Shaping a nanobody against ferrous iron transport protein A

A site built from helices and strands poses two chemical problems at once: its nonpolar side chains need covering, while its exposed backbone and polar groups need hydrogen-bond partners to replace water. Here that site belongs to ferrous iron transport protein A from Atopobiaceae, and the binder is a nanobody. All structures and outcomes below are computed from predictions of the interface, not measured.

The target sequence: MAEAPVASSGGGPALPLSLANPGSVLTVRKVRRGAAAQHLANLGFVEGAQVRVVNQTSAGTIVSIKGSQLGLDRDTARQVMCC

The starting nanobody: QVQLQESGGGLVMTGGSLRLSCAVSGRTSIVGSVAWFRQAPGKEREFVSGMVLSTGDTYSADSVKDRFTISRDKTKNTVYLQMNSLKPEDTAVYYCAAILPTPGIFYIDADKYLYWGQGTQVTVSS

The two are predicted to dock like this:
Amino acid sequence: MAEAPVASSGGGPALPLSLANPGSVLTVRKVRRGAAAQHLANLGFVEGAQVRVVNQTSAGTIVSIKGSQLGLDRDTARQVMCC
Amino acid sequence: QVQLQESGGGLVMTGGSLRLSCAVSGRTSIVGSVAWFRQAPGKEREFVSGMVLSTGDTYSADSVKDRFTISRDKTKNTVYLQMNSLKPEDTAVYYCAAILPTPGIFYIDADKYLYWGQGTQVTVSS
């Protein structure tokens, strides 16, 4: 068995926000290329930004970033890679 | 350009149920999401439940997700909030609100919603 990732801030293997557990505090590693990438950067999703997962819903992932809450739909949450 | 009107509020006993309606009229084709907010006296307006109209996907506050259900009737341009197992802390004025389509994003912050109804009072008595 390959080594299992130990998800924590600051250096482990990255995972998409859509798979993170509610309550997790993560650091953005990258936003995958796509039409939404610049818009997400303008909203504060840049490398090194801290993100807390508030909830996972059928509409997507609700996060807290820069003290504000917003939802990323399922496809968009898959684009945000965190550790 | 978009008009929202809530109805269905009233007085109900603890444990009871109510269904609120939000009739959407005017330029309904520009509405991306409809959400319910509530405001109790002396408190800030708080998010309750919302729906992305293009997909029908929903998102709700944790405090209500097991008791409140948002739904819609496309033929009547009406969004509903079914409220079950009501508690005194659910007492508030309930507002429906609408926002333009925001691809990839859905908002729970009241400040992002552009169109608002006038509100309907829900009072839950002991």
């Amino acid at each position: 068995m390959a080594e299992a990732p130990v998800a924590s801030s600051g250096g482990g293997p990255a995972l998409p926000l859509s798979l993170a557990n509610p309550g997790s505090v993560l650091t953005v590693r990258k936003v995958r290329r796509g039409a939404a990438a610049q818009h997400l950067a303008n909203l504060g999703f840049v490398e090194g930004a801290q993100v807390r997962v508030v909830n996972q819903t059928s509409a997507g992932t609700i996060v807290s970033i820069k003290g504000s809450q917003l939802g990323l739909d399922r496809d968009t949450a898959r684009q945000v890679m965190c550790c | 350009q978009v008009q929202l009107q809530e109805s269905g509020g009233g007085l109900v006993m603890t444990g009871g149920s109510l269904r609120l309606s939000c009739a959407v009229s005017g330029r309904t084709s520009i509405v991306g999401s409809v959400a319910w907010f509530r405001q109790a006296p002396g408190k800030e307006r708080e998010f309750v439940s919302g729906m992305v109209l293009s997909t029908g996907d929903t998102y709700s506050a944790d405090s209500v997700k097991d008791r409140f259900t948002i739904s819609r009737d496309k033929t009547k341009n009406t969004v509903y909030l079914q409220m079950n197992s009501l508690k005194p802390e659910d007492t508030a004025v309930y507002y429906c609100a609408a926002i333009l389509p925001t691809p990839g994003i859905f908002y729970i912050d009241a400040d992002k919603y552009l169109y608002w109804g006038q509100g309907t009072q829900v009072t839950v008595s002991s």

Numbering is sequential along each chain and follows no antibody scheme. At the start, the binder's CDR2 loop lies beside target T57, S58 and A59, while CDR3 follows target Q69 to D73 and reaches the helical residues L43 and T76. Each round alters the running best, initially this design.

Is binding gained or reduced with I105W+I108H? Greatly reduced, by prediction. Binder I105 originally rests against target L43 and L70, and binder I108 against target Q69. The variant cannot be placed reliably, so its contacts are unknown. The bulk of tryptophan or the polarity of histidine could be responsible.

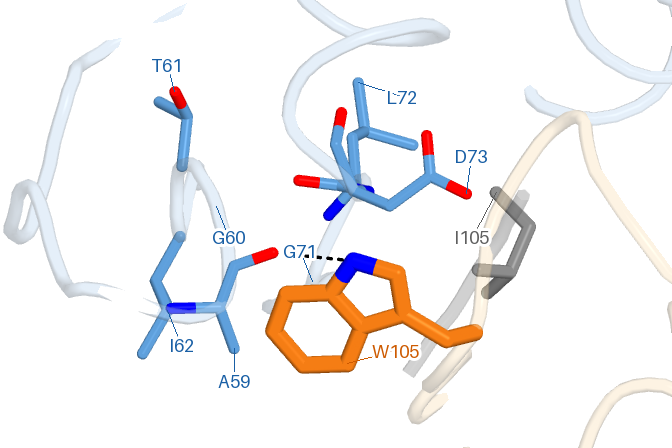
I105W near target I62, G71 and L72, with the old side chain gray, the new one orange and target residues blue. These views use one predicted model apiece and draw its polar contacts as dashes; the text follows the consensus of the predictions, so the two can differ.

In which direction does F106I shift affinity? Downward; predicted affinity drops. Binder F106 spreads across target A59, G60, I62, G71, L72 and D73. Isoleucine keeps the backbone hydrogen bond to target G71 but covers only A59 and G71, and binder G104 loses its bond to target T76. Glycines leave a surface's backbone exposed, and a flat ring probably covers it better than a branched chain.

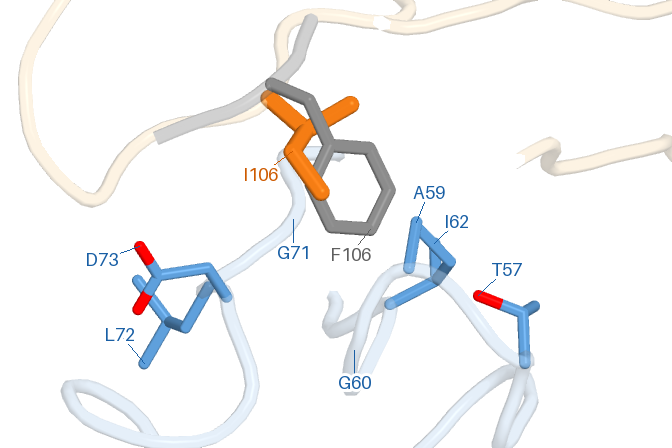
F106I beside target A59, G60, I62 and G71.

Does D57E+Y107F leave affinity intact? No, it is expected to drop. Binder D57 forms a salt bridge with target R74, whereas the longer glutamate ends up near the like charge of target D73. Binder F107 keeps tyrosine's contact with target L70 and adds L43. Repulsion is a plausible cause, though neither change is tested alone.

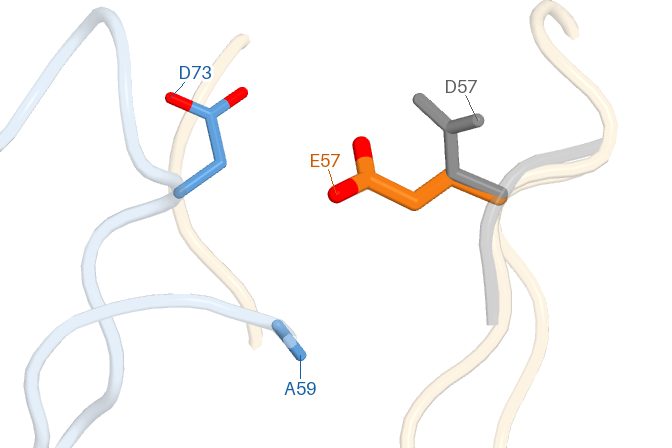
D57E near target A59 and D73, with the old binder laid onto the new pose.

Does D57W+F106V strengthen or weaken the complex? It weakens the modelled complex considerably. The binder shifts, and its W57 lies against target A59, G71 and D73 with no salt bridge. Binder V106 retains only the backbone bond to target G71, again suggesting that a small branched residue cannot replace the ring.

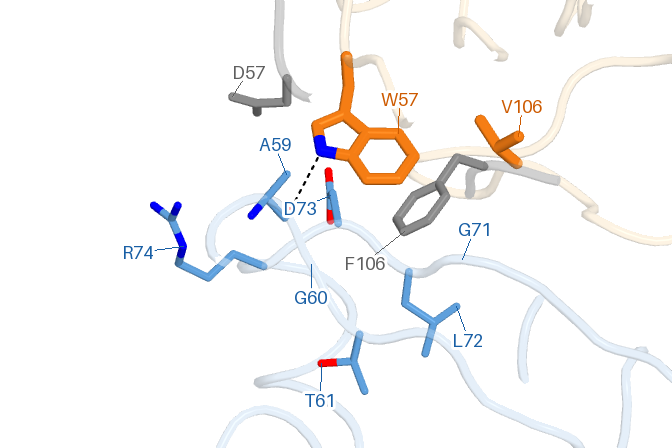
D57W+F106V with target A59, G71, D73 and R74.

Which binds more tightly, D57T+G104A or the running best? The running best, by a wide predicted margin. Threonine at binder position 57 gives up the salt bridge and only grazes target A59, and neighboring CDR2 contacts loosen. Binder A104 keeps the backbone bond to target D73 but trades a hydrogen bond to target T76 for simple contact. Either polar loss may matter.

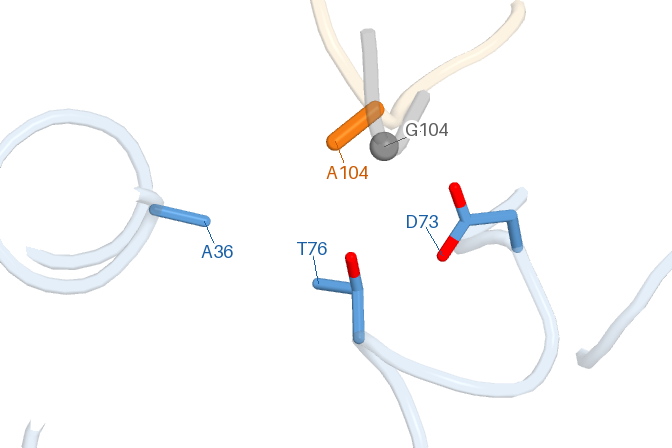
G104A among target A36, D73 and T76.

Is binding gained or reduced with I105S+F106W? Computed binding is sharply reduced. Binder S105 hydrogen-bonds to target H39 but abandons L43 and L70, while binder W106 preserves most of phenylalanine's contacts. CDR2 also loses some of its hold on target S58 and A59. The new polar bond may be poor compensation for uncovering the leucines.

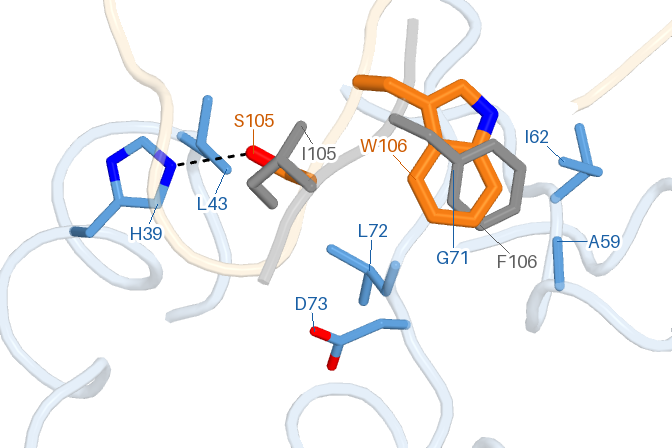
I105S+F106W with target H39, L43, I62 and G71.

Which way does G104A+I108M move affinity? Steeply downward, in the prediction. The changes affect the binder glycine that bonds to target D73 and T76 and the isoleucine beside target Q69. No dependable arrangement emerges, so contacts cannot explain the loss.

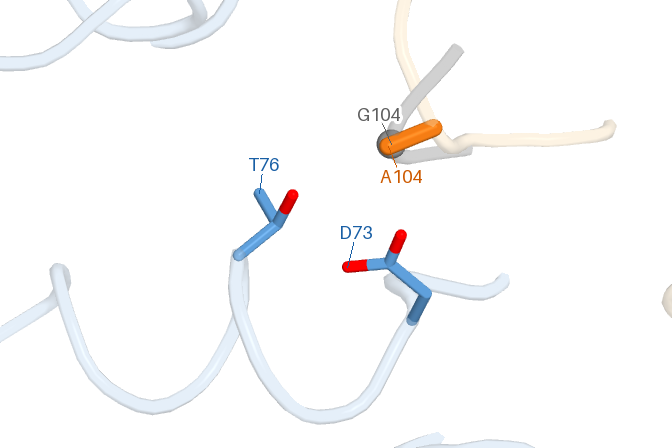
G104A beside target D73 and T76.

Does G104R leave affinity intact? No, predicted affinity actually increases, and this becomes the running best. Binder R104 keeps the backbone bond to target D73 and, in place of glycine's hydrogen bond to T76, lies against target A36 and T76. Its long side chain probably helps by covering more of the helical surface.

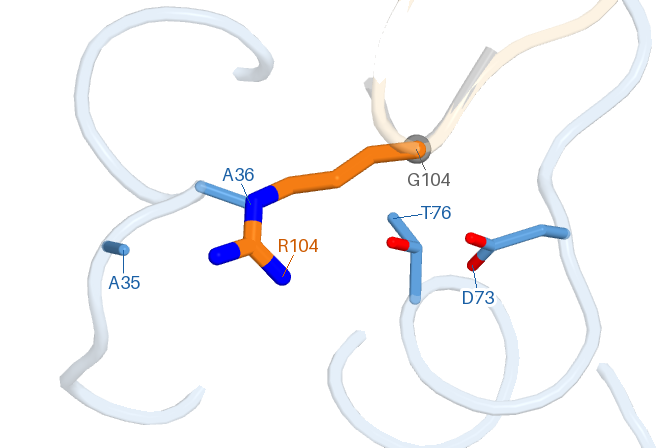
G104R with target A35, A36, D73 and T76.

Does I105D+F106L strengthen or weaken the complex? It is predicted to weaken it greatly. Binder position 105, now touching target L70, receives a charge, and position 106 loses the ring lying over target G60 and G71. The new contacts are uncertain, but burying a carboxylate against leucine is generally costly.

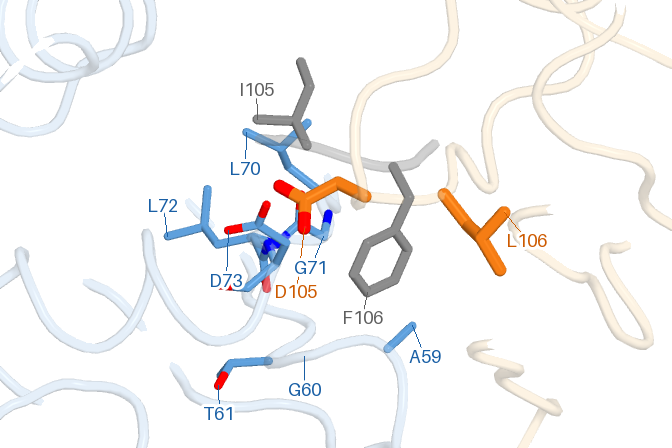
I105D+F106L laid onto the earlier design's pose, near target A59, L70 and G71.

Between D57N+Y59R and the running best, which binds more tightly? The running best is far ahead in the calculation. The binder gives up the charge that pairs with target R74 and the tyrosine resting on target T57 and A59. With no trustworthy placement for the variant, the cause remains open.

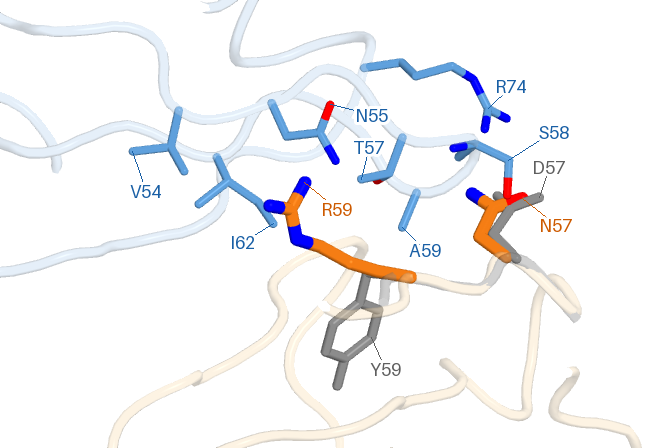
D57N+Y59R laid onto the earlier design's pose, near target T57, A59 and R74.

Is binding gained or reduced with I105L+F106T? Much reduced, according to the model, which finds no clear fit. Leucine reshapes the binder side chain facing target L70, and threonine replaces the broad ring over target G71. The loss agrees with earlier branched replacements at binder position 106, although leucine may contribute.

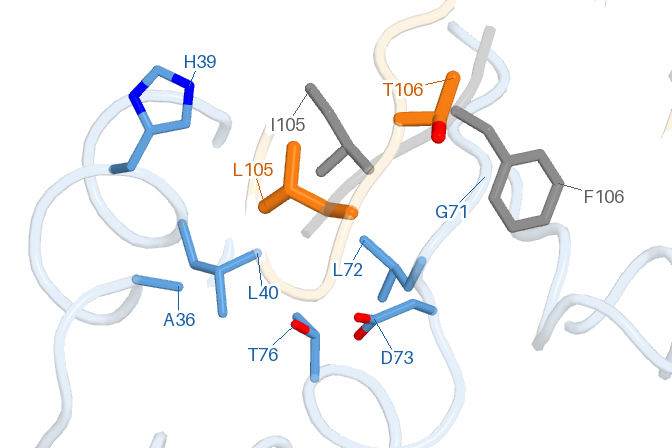
I105L+F106T with target H39, L40, G71 and L72.

In which direction does I105M+F106Y shift affinity? Far downward, by prediction. Methionine keeps the binder nonpolar beside target L70, and tyrosine merely adds a hydroxyl to the ring over target G60 and G71, yet the variant has no reliable position. Shape may matter here as much as chemical class.

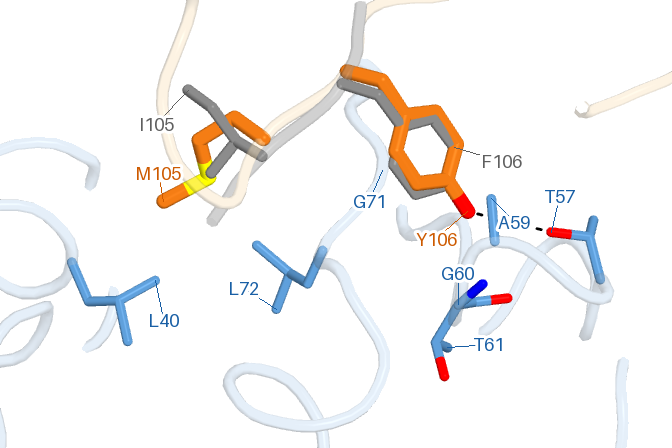
I105M+F106Y with target L40, A59, G60 and G71.

Does D57N+I108F leave affinity intact? No, computed affinity rises, and both changes join R104 in the running best. Binder F108 keeps isoleucine's current contacts with target I62 and Q69, adds L70, and bonds backbone to backbone with Q69. Binder N57 exchanges the salt bridge for a hydrogen bond to the backbone of target A59.

The whole binder also shifts. Its T58 loses its backbone bonds, its Y59 moves onto target I62 and G71, and its R104 forms a salt bridge with target D73. Closer pairing along the target strand may explain the gain, but neither change can take sole credit.

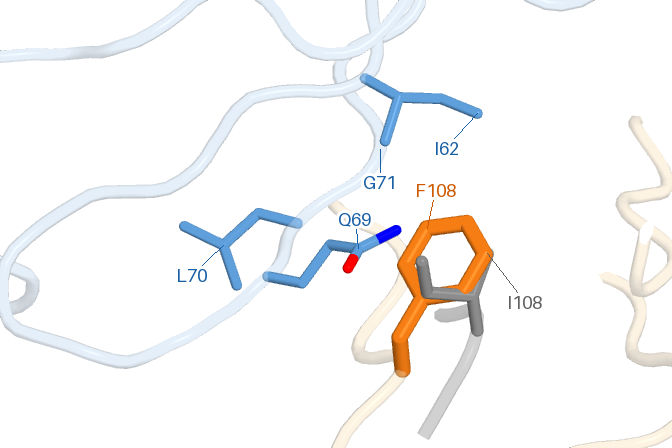
I108F beside target I62, Q69, L70 and G71.

Does Y59N+R104W strengthen or weaken the complex? It substantially weakens the predicted complex. Binder Y59 covers target A59, I62 and G71, whereas asparagine hardly reaches I62. Binder W104 loses the salt bridge but touches target A35, A36, H39 and T76. That coverage apparently cannot offset the losses, which include bonds from binder F108 and D109 to the backbone of target Q69.

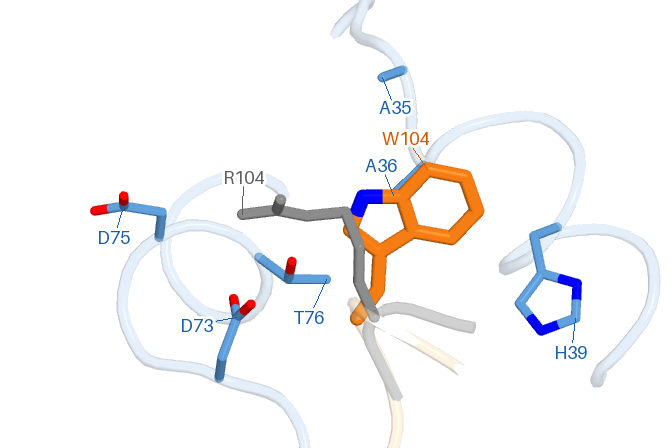
R104W with target A35, A36, H39, D73 and T76.

Which holds the target more tightly, F108L or the running best? The running best is expected to. Binder L108 touches the same target residues, I62, Q69 and L70, and keeps the backbone bond. However, binder I105 loses target L40 and L72, and binder Y107 loses a hydrogen bond to target H39. The larger ring may help seat the rest of CDR3.

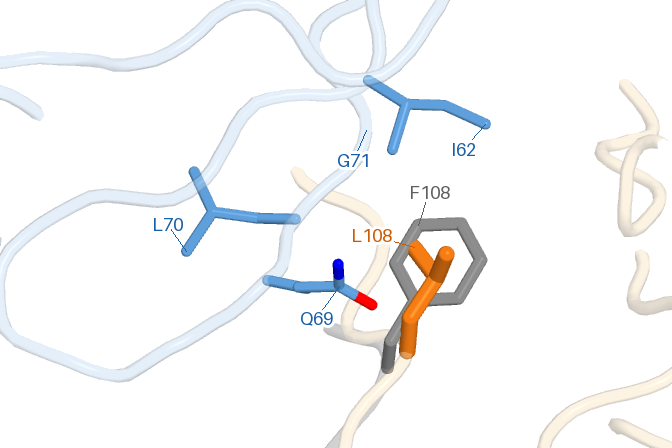
F108L beside target I62, Q69 and L70.

Is binding gained or reduced with R104G+Y107F? Gained, in the prediction, and both changes are carried forward. Binder G104 replaces the salt bridge to target D73 with a backbone bond. Binder F107 loses the hydrogen bond to target H39 but stays on L43 and L70, and binder Y59 gains a bond to the backbone of target A59. Arginine's earlier advantage may depend on the previous pose, or phenylalanine may outweigh its removal; this round cannot separate the two.

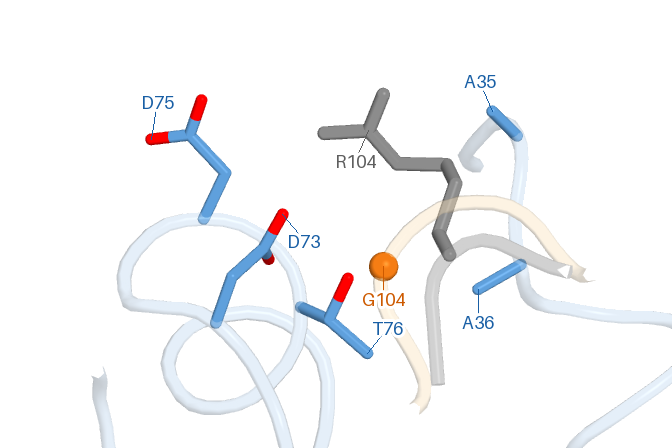
R104G near target A36, D73 and T76.

Which way does G104N+I105H move affinity? Strongly downward, as computed. Binder N104 keeps the backbone bond to target D73 and touches T76. Binder I105 sits among target H39, L40, L43, L70 and L72; histidine bonds to H39 but loses L40 and L70. As with serine, a polar group seems poorly suited to this leucine-rich patch.

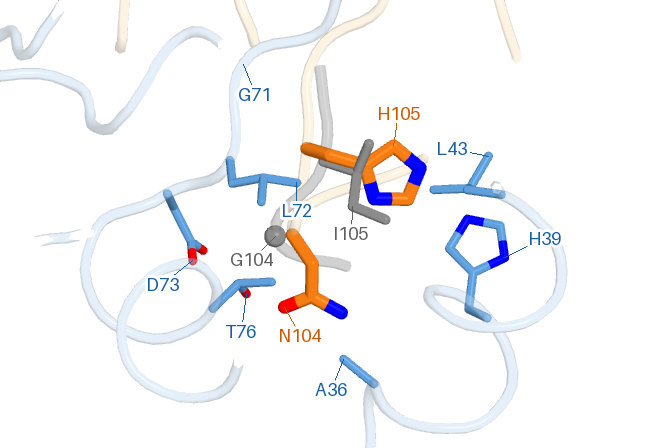
G104N+I105H with target H39, L43, L72, D73 and T76.

Does Y59D+I105M leave affinity intact? No, modelled affinity falls sharply. Binder D59 only brushes target I62, losing tyrosine's coverage and its bond to the backbone of target A59. Binder M105 keeps most of isoleucine's contacts but misses target L72. The lost ring may be the greater cost, though methionine also appears in an earlier losing pair.

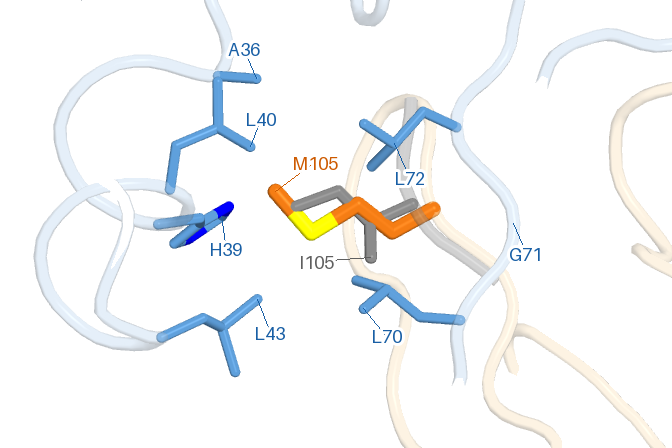
I105M among target H39, L40, L43, L70 and L72.

The best design overall is D57N+Y107F+I108F. It is predicted to bind far better than the start, and its interface is modelled with confidence.

Its sequence: QVQLQESGGGLVMTGGSLRLSCAVSGRTSIVGSVAWFRQAPGKEREFVSGMVLSTGNTYSADSVKDRFTISRDKTKNTVYLQMNSLKPEDTAVYYCAAILPTPGIFFFDADKYLYWGQGTQVTVSS

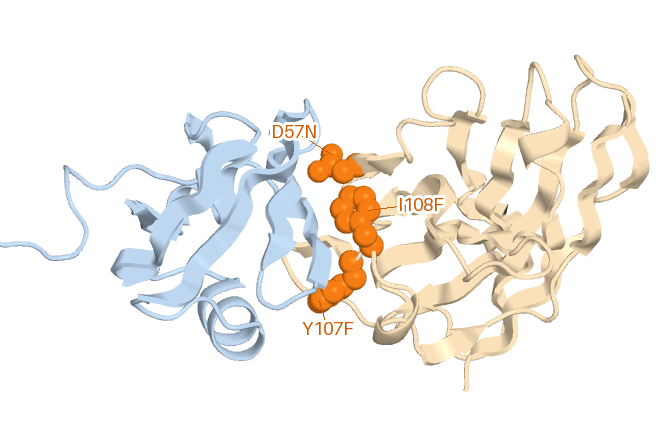
The whole final complex, with the target pale blue, the binder pale orange and side chains that differ from the start as orange spheres.

The predictions favor a nonpolar CDR3 segment whose backbone pairs with the target's: binder G104 with target D73, binder F106 with target G71, and binder F108 with target Q69. The preferred side chains are isoleucine at 105 among the target's leucines, phenylalanine at 106 over target G71, an aromatic ring at 107 against target L43 and L70, and phenylalanine at 108 across target I62, Q69 and L70. Single changes support the rings at 106 and 108, while the choices at 105 and 107 rest on paired changes. Binder position 104 can take glycine or arginine, depending on context.

In CDR2, the favored design has Y59 covering target A59, I62 and G71, with a neutral N57 beside target A59, so the starting salt bridge is dispensable in this pose. The predictions argue against smaller aliphatic residues at binder positions 106 and 108 and, less directly, against polar or charged residues at 105, loss of the ring at 59, and an acidic side chain reaching toward target D73.